The starting design was a 65-residue helical minibinder directed at ribonuclease T1 from Actinomycetes. All structures and outcomes described here were computed, and none was tested by experiment.

Target sequence: MRTLISAVTLATTVAFGSTAYAAPTAHPTSSSITAIDTCALSSLPSQASDTLKLIHSGGPFPYRQDGTVFSNREGILPSQSSGYYHEYTVKTPGSPDRGARRLIGGGAKTTPAHVYYTGDHYASFCEVDENS

Starting design: MEGLSPEERREYEERRFYRFNDEFEERQLRELRRRLGPSRAAQLAARRLKDEIDDFFDAIAELLF

Backbone model:
């Protein structure tokens, strides 16, 4: 009866498995700080496309707050000079107020080089791909 | 020409109303940011306050203009 050899092998395997599991998978990656995900225009509420049409036409806009400077005080969007970003309301159907949905245009006012969408009142953004 | 048309006068008075309100709003937001500091959470709170002030003045403007 030589069951002791199998017990030693199992103990060695457990020690190796524990060591390998504990060390390398907890390392934080740094990639998320500056990355803004891309979102297809077709994946957004249809009202985002409506607002984008108004941006390109220069208005008229349904809300007086539309086209005003977005200061990027949260620092979520790339850092730019004052007046680079402008914000616009995306209508939320049935809402008694302007809701939480916005587009942010960066660069030229009617032909922005970058367009960002928030559905959560400026807490997060995605960059809109208008060709989708 | 001498005066503004009725529509032009209303637009002028509406612009004056909103300029006053924008100055009030700027002051309220500056004070809130001074109290809460520069954190991301404080800036998000300031954006909610801005919407509340804007909605209040828009409601008054609807009565006046």

The binder lay mostly against target loops, with its second helix making most of the contacts. Toward that helix's start, binder Arg40, Gln43, Leu44 and Arg47 gathered around target Glu74, and Arg47 also reached strand residue Glu87. Further along, binder Asp51 formed salt bridges with target Arg98 and Arg102, while Asp54 and Asp58 paired with target Arg64. From the first helix, Tyr18 and Asp22 also met Arg64, and Arg33 lay against target Arg73.

Each variant applied its swaps to the current lead, the best design up to that point, beginning with this one.

## Variant 1

Glu31Arg/Glu52Arg/Ile60Val was examined for binding, and the predicted result was a loss relative to the current lead. None of these positions had held a steady target contact, and the new Arg52 only grazed target His121. The binder shifted, gaining hydrogen bonds from Arg48 to the backbone of target Asp120 and His121, but its Tyr18 and Asp22 let go of target Arg64. That trade may have been unfavorable.

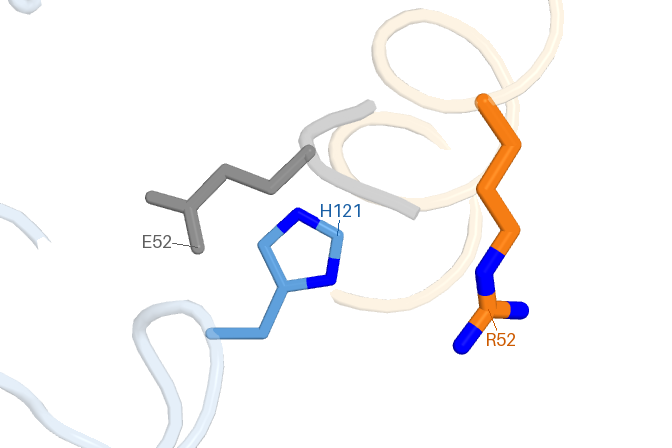
Glu52Arg near target His121, with the old binder laid onto the new pose; the old side chain is gray, the new one orange and target residues blue. The close-ups each come from a single predicted structure, whose polar contacts are dashed; only those that persist from model to model count as bonds in the text.

## Variant 2

The binder was modified through Tyr18Lys/Asp22Tyr/Arg48Lys, and its predicted affinity fell. Lys48 rested against target His121, but the first-helix swaps removed an aromatic contact and a salt bridge with target Arg64. In the shifted pose, binder Asp54 and Asp58 also lost target Gln65. A lysine and a neutral tyrosine probably suited this positive patch less well.

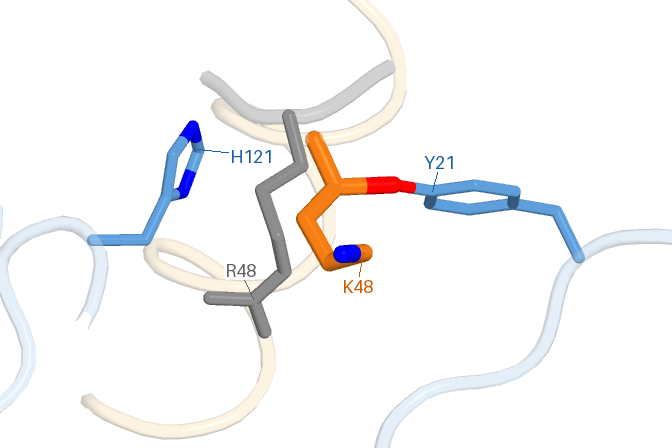
Arg48Lys with target Tyr21 and His121, the old binder laid onto the new pose.

## Variant 3

According to the model, Arg47Gln/Arg48Val/Asp54Pro likely diminished binding sharply. The complex could not be placed reliably, so only the old contacts offer clues. Neutral glutamine could not reproduce Arg47's salt bridges with target Glu74 and Glu87. Proline removed the charge facing target Arg64 and may also have distorted the second helix.

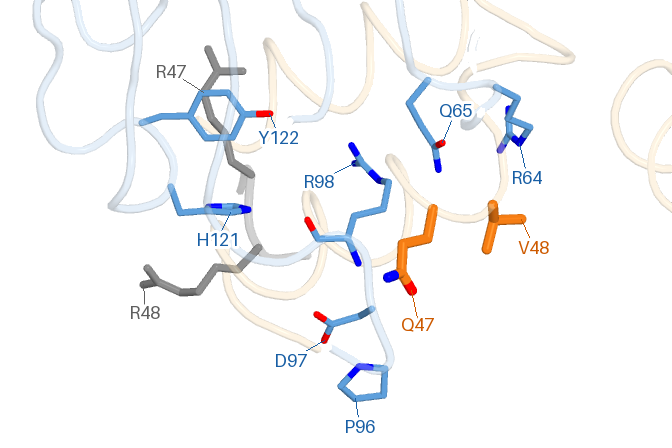
Arg47Gln/Arg48Val laid onto the earlier pose, with target residues including Arg98, His121 and Tyr122.

## Variant 4

In our calculations, Tyr18Val/Arg40Glu/Asp55Glu was predicted to weaken binding greatly. No dependable pose emerged. Binder Arg40 had hydrogen-bonded to the backbone of target Glu74 and leaned on Ile76. Glutamate cannot donate that bond and would bring negative charge toward Glu74, a plausible cost alongside losing the Tyr18 ring at target Arg64.

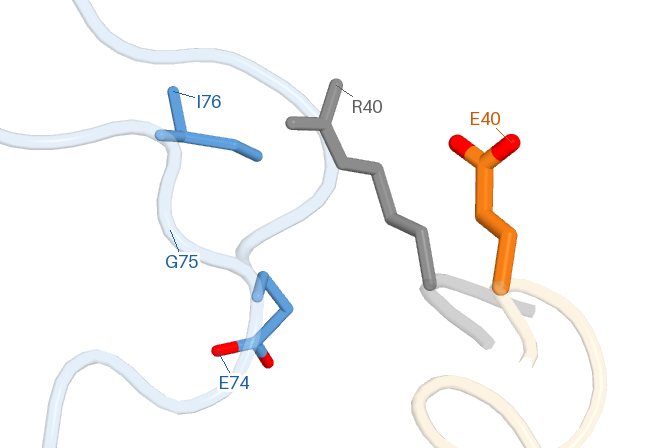
Arg40Glu laid onto the earlier pose beside target Glu74, Gly75 and Ile76.

## Variant 5

Put simply, Tyr18Phe/Arg33Asp/Asp51Gly made the binder stick far less tightly in the prediction. Its position on the target became uncertain. Asp33 might have complemented target Arg73, but glycine erased the Asp51 side chain, which had paired with target Arg98 and Arg102 and hydrogen-bonded to His121. Glycine also tends to loosen helices.

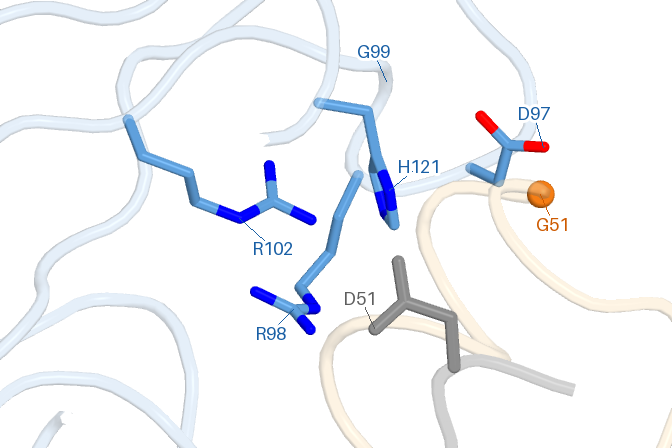
Asp51Gly laid onto the earlier pose near target Arg98, Arg102 and His121.

## Variant 6

For Arg33Trp/Leu44Ile/Asp51Gln, the computed result was a large loss of binding against the current lead. The model found no convincing arrangement. Gln51 could still form hydrogen bonds but had no charge to offer target Arg98 and Arg102. Isoleucine, which branches closer to the backbone, may also have fitted poorly where binder Leu44 had met target Tyr122 and Ala123.

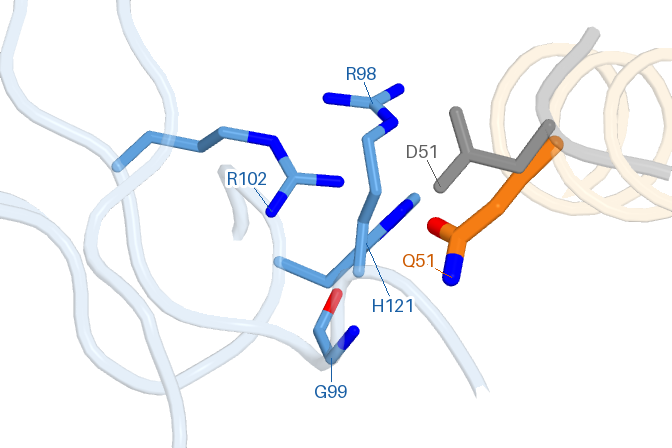
Asp51Gln laid onto the earlier pose near target Arg98, Arg102 and His121.

## Variant 7

With Arg40Lys/Leu44Ile/Arg47Trp, modelled affinity fell steeply. The binder had no trustworthy placement. All these positions had touched target Glu74. Tryptophan might seem suited to target Phe70 and Tyr122, but Arg47 had combined contact with those rings with salt bridges to Glu74 and Glu87, which a neutral ring cannot supply.

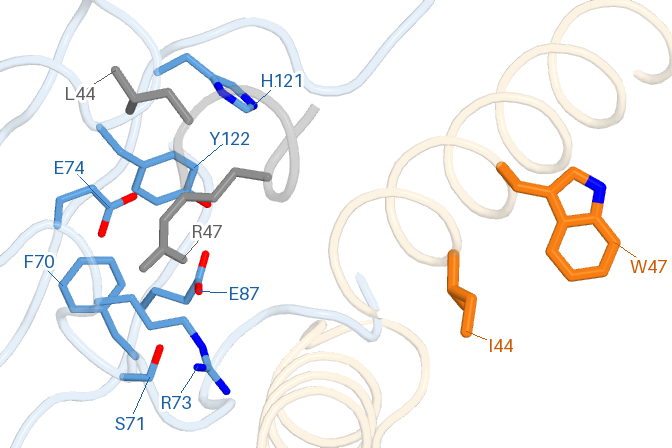
Arg47Trp/Leu44Ile laid onto the earlier pose, with target residues including Phe70, Glu74, Glu87 and Tyr122.

## Variant 8

The model indicated that Arg33Ala/Gln43Ser/Arg47Lys likely diminished binding by a wide margin. The binder took a different pose. Lys47 kept target Phe70, Tyr122 and Glu87 but lost Glu74, which Ser43 now hydrogen-bonded. Neither Ala33 nor Ser43 held on to target Arg73. Arginine's broad, forked tip may span the target's glutamates better than lysine's single amine, although the swaps were not separated.

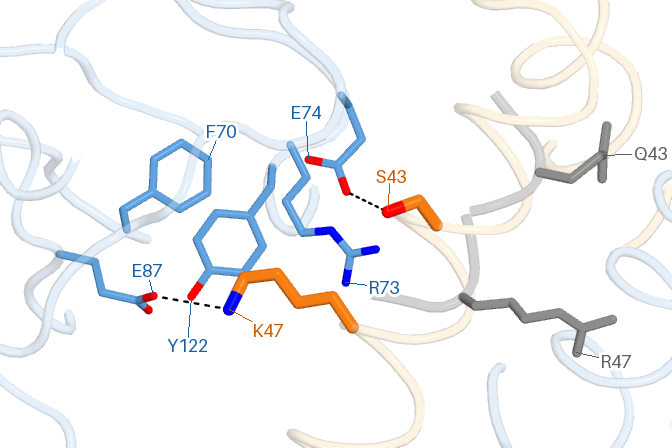
Arg47Lys/Gln43Ser with target Phe70, Arg73, Glu74, Glu87 and Tyr122, the old binder laid onto the new pose.

## Variant 9

Asp22Leu/Arg47Lys/Asp51Lys was predicted to weaken binding severely. The pose was left unresolved. Lys51 put a positive charge where aspartate had engaged target Arg98 and Arg102, probably turning attraction into repulsion. Leu22 gave up the charge that had paired with target Arg64, and Arg47 was again replaced.

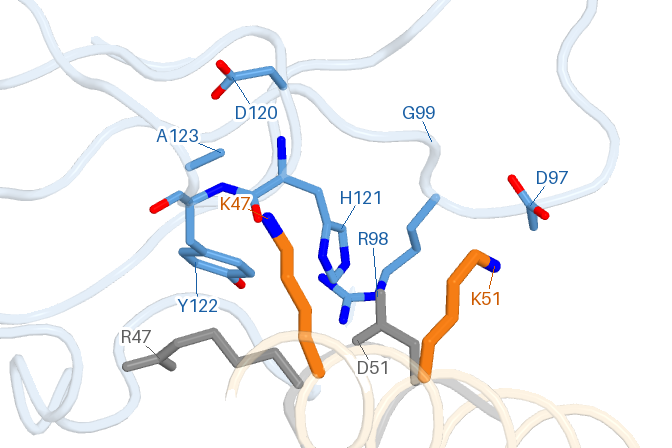
Arg47Lys/Asp51Lys laid onto the earlier pose, with target residues including Arg98, His121 and Tyr122.

## Variant 10

In short, Lys50Val/Asp54Glu/Asp58Glu was expected to make the binder hold on much less tightly. No credible complex resulted. Both acids facing target Arg64 kept their charge but grew by a methylene, so reach may matter here. Val50 replaced a lysine that had only brushed target Gln65, but valine's weak preference for helices could also have contributed.

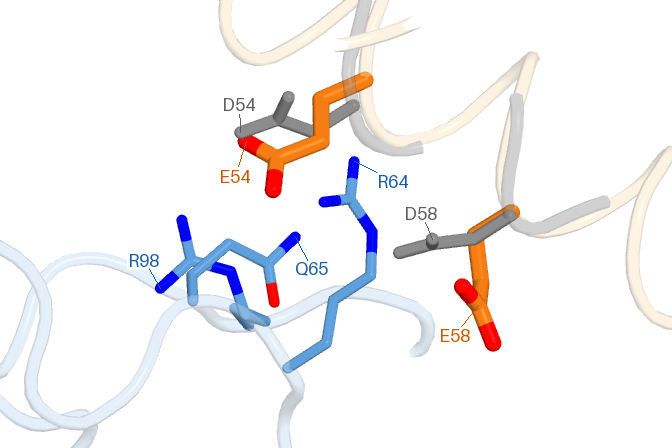
Asp54Glu/Asp58Glu laid onto the earlier pose near target Arg64, Gln65 and Arg98.

## Variant 11

Binding was assessed for Arg40Asp/Gln43Tyr/Asp58Asn, and the prediction was a heavy loss. The binder's placement was doubtful. Asp40 brought an acid toward target Glu74, and Tyr43 added bulk beside target Arg73 and Glu74. Asn58 kept aspartate's shape without the charge for target Arg64, so both ends of the interface may have suffered.

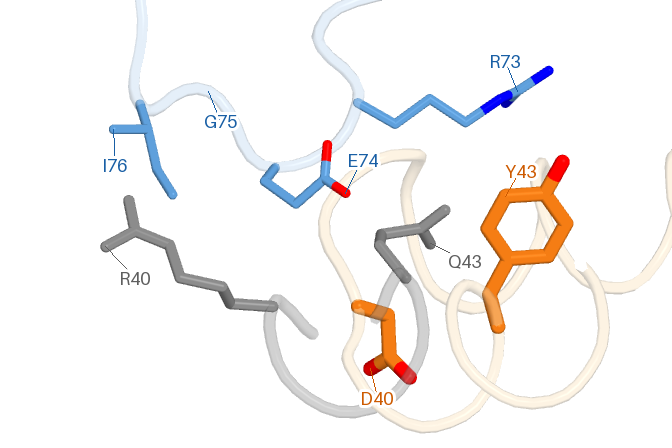
Arg40Asp/Gln43Tyr laid onto the earlier pose beside target Arg73, Glu74, Gly75 and Ile76.

## Variant 12

The binder was altered through Asp22Glu/Leu44Met/Asp54Thr, and its computed affinity dropped a long way. In a shifted pose, neither Glu22 nor Thr54 paired with target Arg64, though Thr54 hydrogen-bonded to Gln65. Met44 kept target Ala123 but lost Glu74 and Tyr122. Seemingly modest swaps thus thinned both the salt bridges and the packing, which probably accounted for the drop.

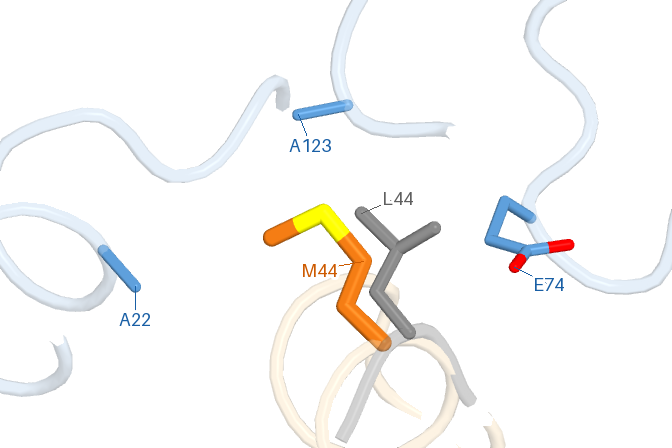
Leu44Met with target Ala22, Glu74 and Ala123, the old binder laid onto the new pose.

## Variant 13

Going by the model, Glu13Arg/Arg33Ser/Ile60Leu likely reduced binding. Positions 13 and 60 made no steady target contact before or after. Ser33 removed a like-charge pairing with target Arg73, but also the physical contact. As the binder shifted, Gln43 gained a hydrogen bond to target Glu74's backbone, while the salt bridges from Asp22 to target Arg64 and Arg47 to target Glu87 disappeared. Relieving the apparent repulsion brought no net benefit in this combination.

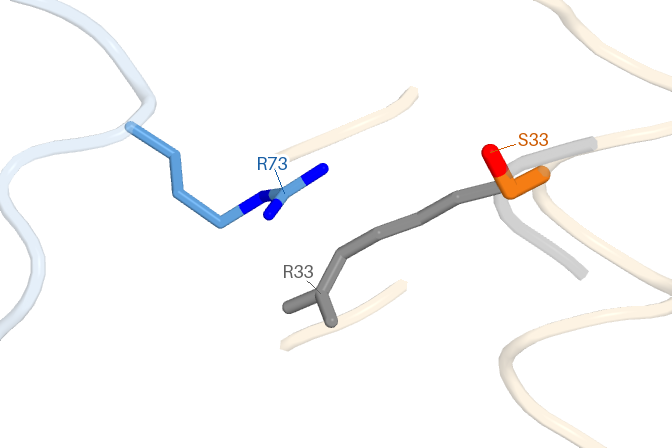
Arg33Ser beside target Arg73.

## Variant 14

Our calculations predicted that Tyr18Met/Asp22Ser/Asp58Glu would weaken binding considerably. The pose moved, and Met18 and Ser22 made no lasting contact with target Arg64. Glu58 kept the salt bridge to that arginine but lost the hydrogen bond to target Gln65. The longer acid could therefore still reach Arg64, but apparently did not make up for the surrounding losses.

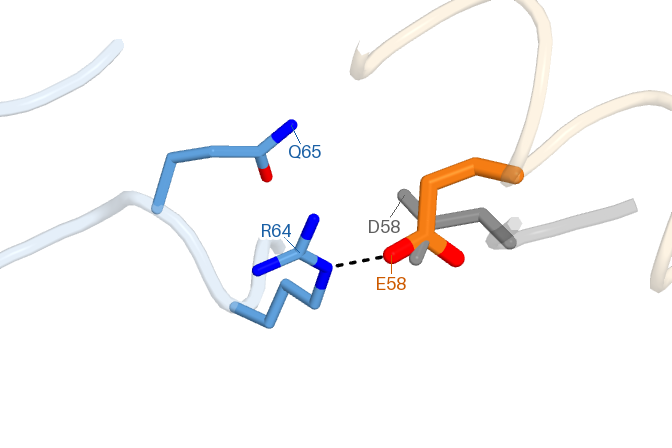
Asp58Glu with target Arg64 and Gln65.

## Variant 15

Simply put, Arg33Leu/Arg48Lys/Asp51Arg left the binder far less tightly attached in the model. No pose could be trusted. Arg51 would crowd a long, positive side chain toward target Arg98 and Arg102. This seems the likeliest cause, since binder Arg48 had only skimmed target His121, and other variants that changed position 33 or 48 had retained a pose.

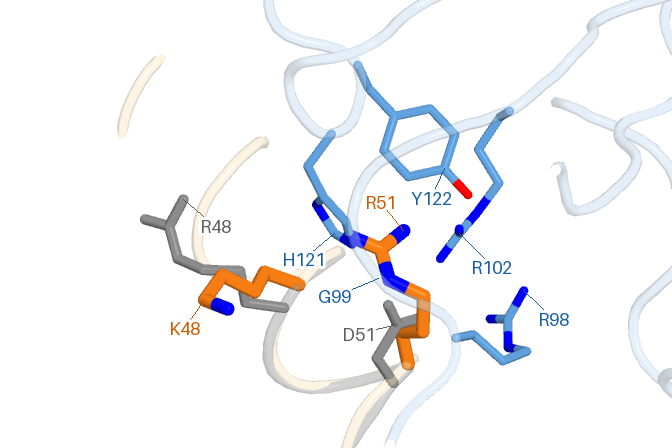
Asp51Arg/Arg48Lys laid onto the earlier pose, with target residues including Arg98, Arg102 and His121.

## Variant 16

Tyr18Glu/Gln43Phe/Asp51Gln was evaluated next, and the predicted result was a large loss of binding. The modelled arrangement was again unreliable. Glu18 could in principle have paired with target Arg64, but Phe43 put a nonpolar ring by charged target Arg73 and Glu74, and Gln51 removed the partner of target Arg98 and Arg102. Every replacement of Asp51 had come with an uncertain pose.

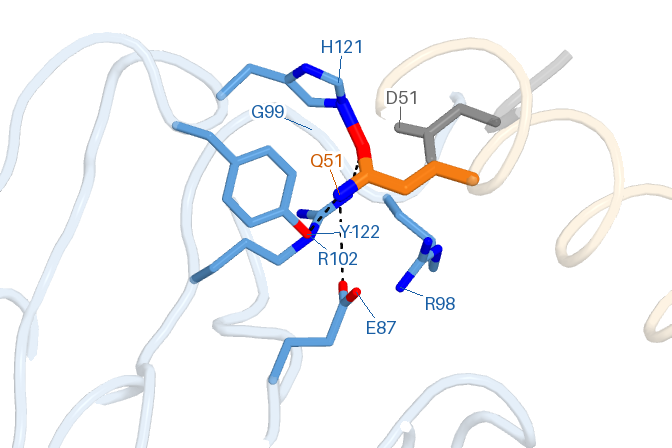
Asp51Gln with target residues including Glu87, Arg98, Arg102 and His121.

## Variant 17

The binder was modified through Glu14Lys/Ala41Glu/Gln43His, and its predicted affinity rose. This variant became the current lead. His43 lay against target Arg73 and Glu74 as glutamine had, while Lys14 and Glu41 made no steady target contact. The pose shifted, and binder Asn21 gained a hydrogen bond to target Arg64. However, the same Asp22 and Arg47 salt bridges were lost as in variant 13, so the contacts did not readily explain the gain.

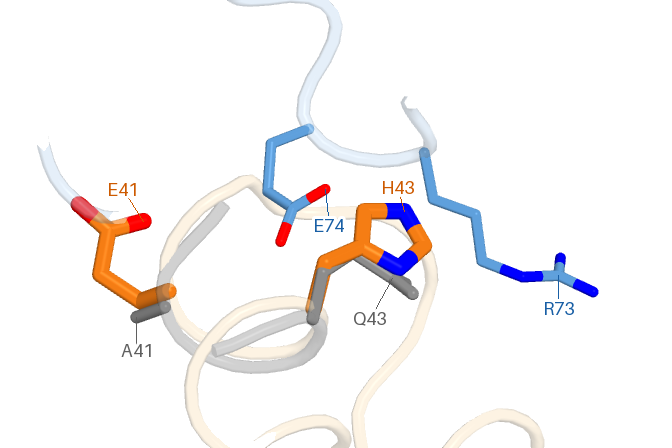
Gln43His/Ala41Glu with target Arg73 and Glu74.

## Variant 18

From what the model showed, Arg16Gln/Glu31Arg/Glu52Arg likely enhanced binding further. It was carried forward with the swaps from variant 17. None of the new side chains touched the target steadily, suggesting an indirect effect. As the pose adjusted, binder Arg47 regained target Glu87, and Arg40 and Arg48 gained hydrogen bonds to the backbone of target Gly75 and Asp120, respectively. Leu44 lost target Glu74. Glu31Arg and Glu52Arg had also appeared in variant 1, so their value may depend on the accompanying swaps.

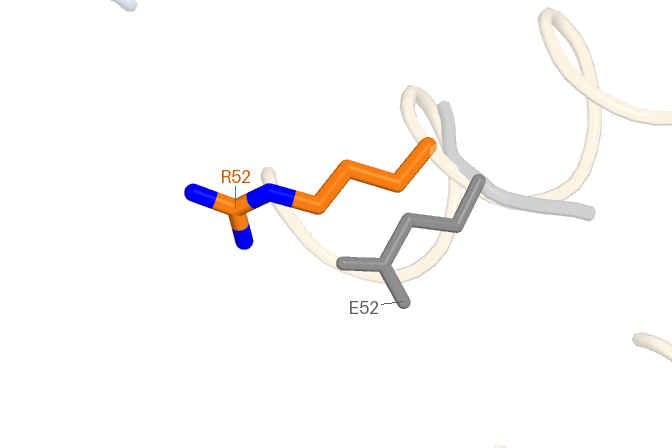
Glu52Arg, with no target residue close enough to be drawn.

## Variant 19

In our calculations, Leu44Lys/Arg47Asn/Asp58Lys was predicted to weaken binding drastically. The model could not settle on a complex. Lys44 put charge where leucine had met target Tyr122 and Ala123, and Lys58 reversed the charge facing target Arg64. Short, neutral Asn47 was unlikely to replace arginine's network with target Ser71, Glu74 and Glu87.

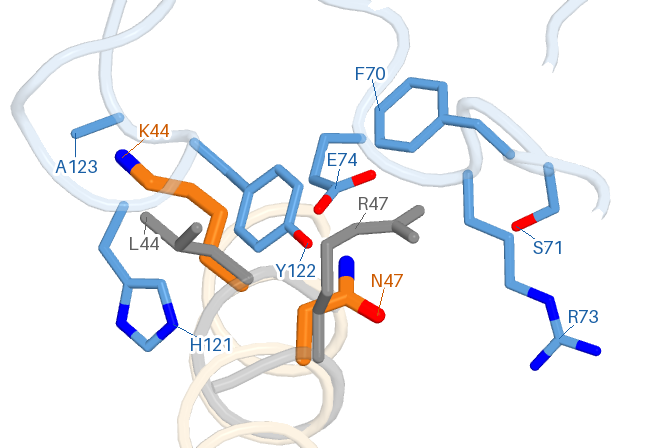
Arg47Asn/Leu44Lys laid onto the earlier pose, with target residues including Phe70, Glu74, Tyr122 and Ala123.

## What the target wants

The best design was variant 18, carrying Glu14Lys/Arg16Gln/Glu31Arg/Ala41Glu/Gln43His/Glu52Arg relative to the start. It was predicted to bind far better than the starting design, with a confidently modelled interface.

Final design: MEGLSPEERREYEKRQFYRFNDEFEERQLRRLRRRLGPSREAHLAARRLKDRIDDFFDAIAELLF

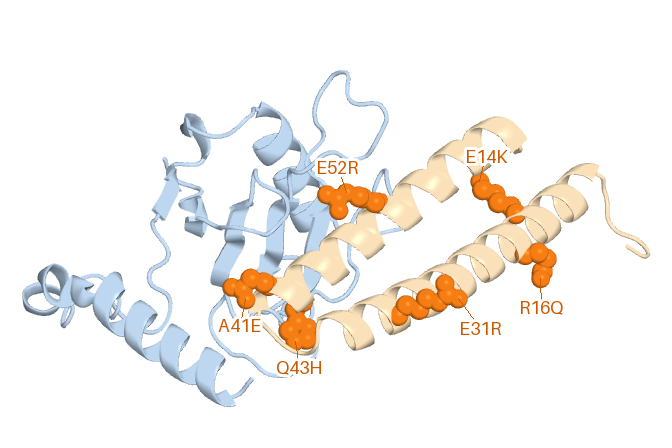
The final complex, with the target pale blue, the binder pale orange and side chains that differ from the start as orange spheres.

The predictions favored a second helix with positive side chains toward its start and negative ones toward its end. Binder Arg40 hydrogen-bonded to the backbone of target Glu74 and Gly75, while Arg47 paired with Glu74 and Glu87 and lay along Phe70 and Tyr122. Between them, Leu44 gave target Tyr122 and Ala123 a nonpolar partner, and position 43 accepted histidine. Binder Arg48 added hydrogen bonds to the backbone of target Asp120 and His121.

Short acids were favored further along: binder Asp51 for target Arg98 and Arg102, and Asp54 and Asp58 for target Arg64, supported by Tyr18 and Asn21 from the first helix. Binder Asp55, although near target Asp97, ended up paired with Arg98.

The predictions argued against reversing or removing the charges at binder positions 40, 47, 51, 54 and 58. Even conservative replacements there or at Leu44 appeared only in much weaker variants, though always alongside other swaps. The predicted gains came when these residues were kept and the changes lay mostly outside the interface.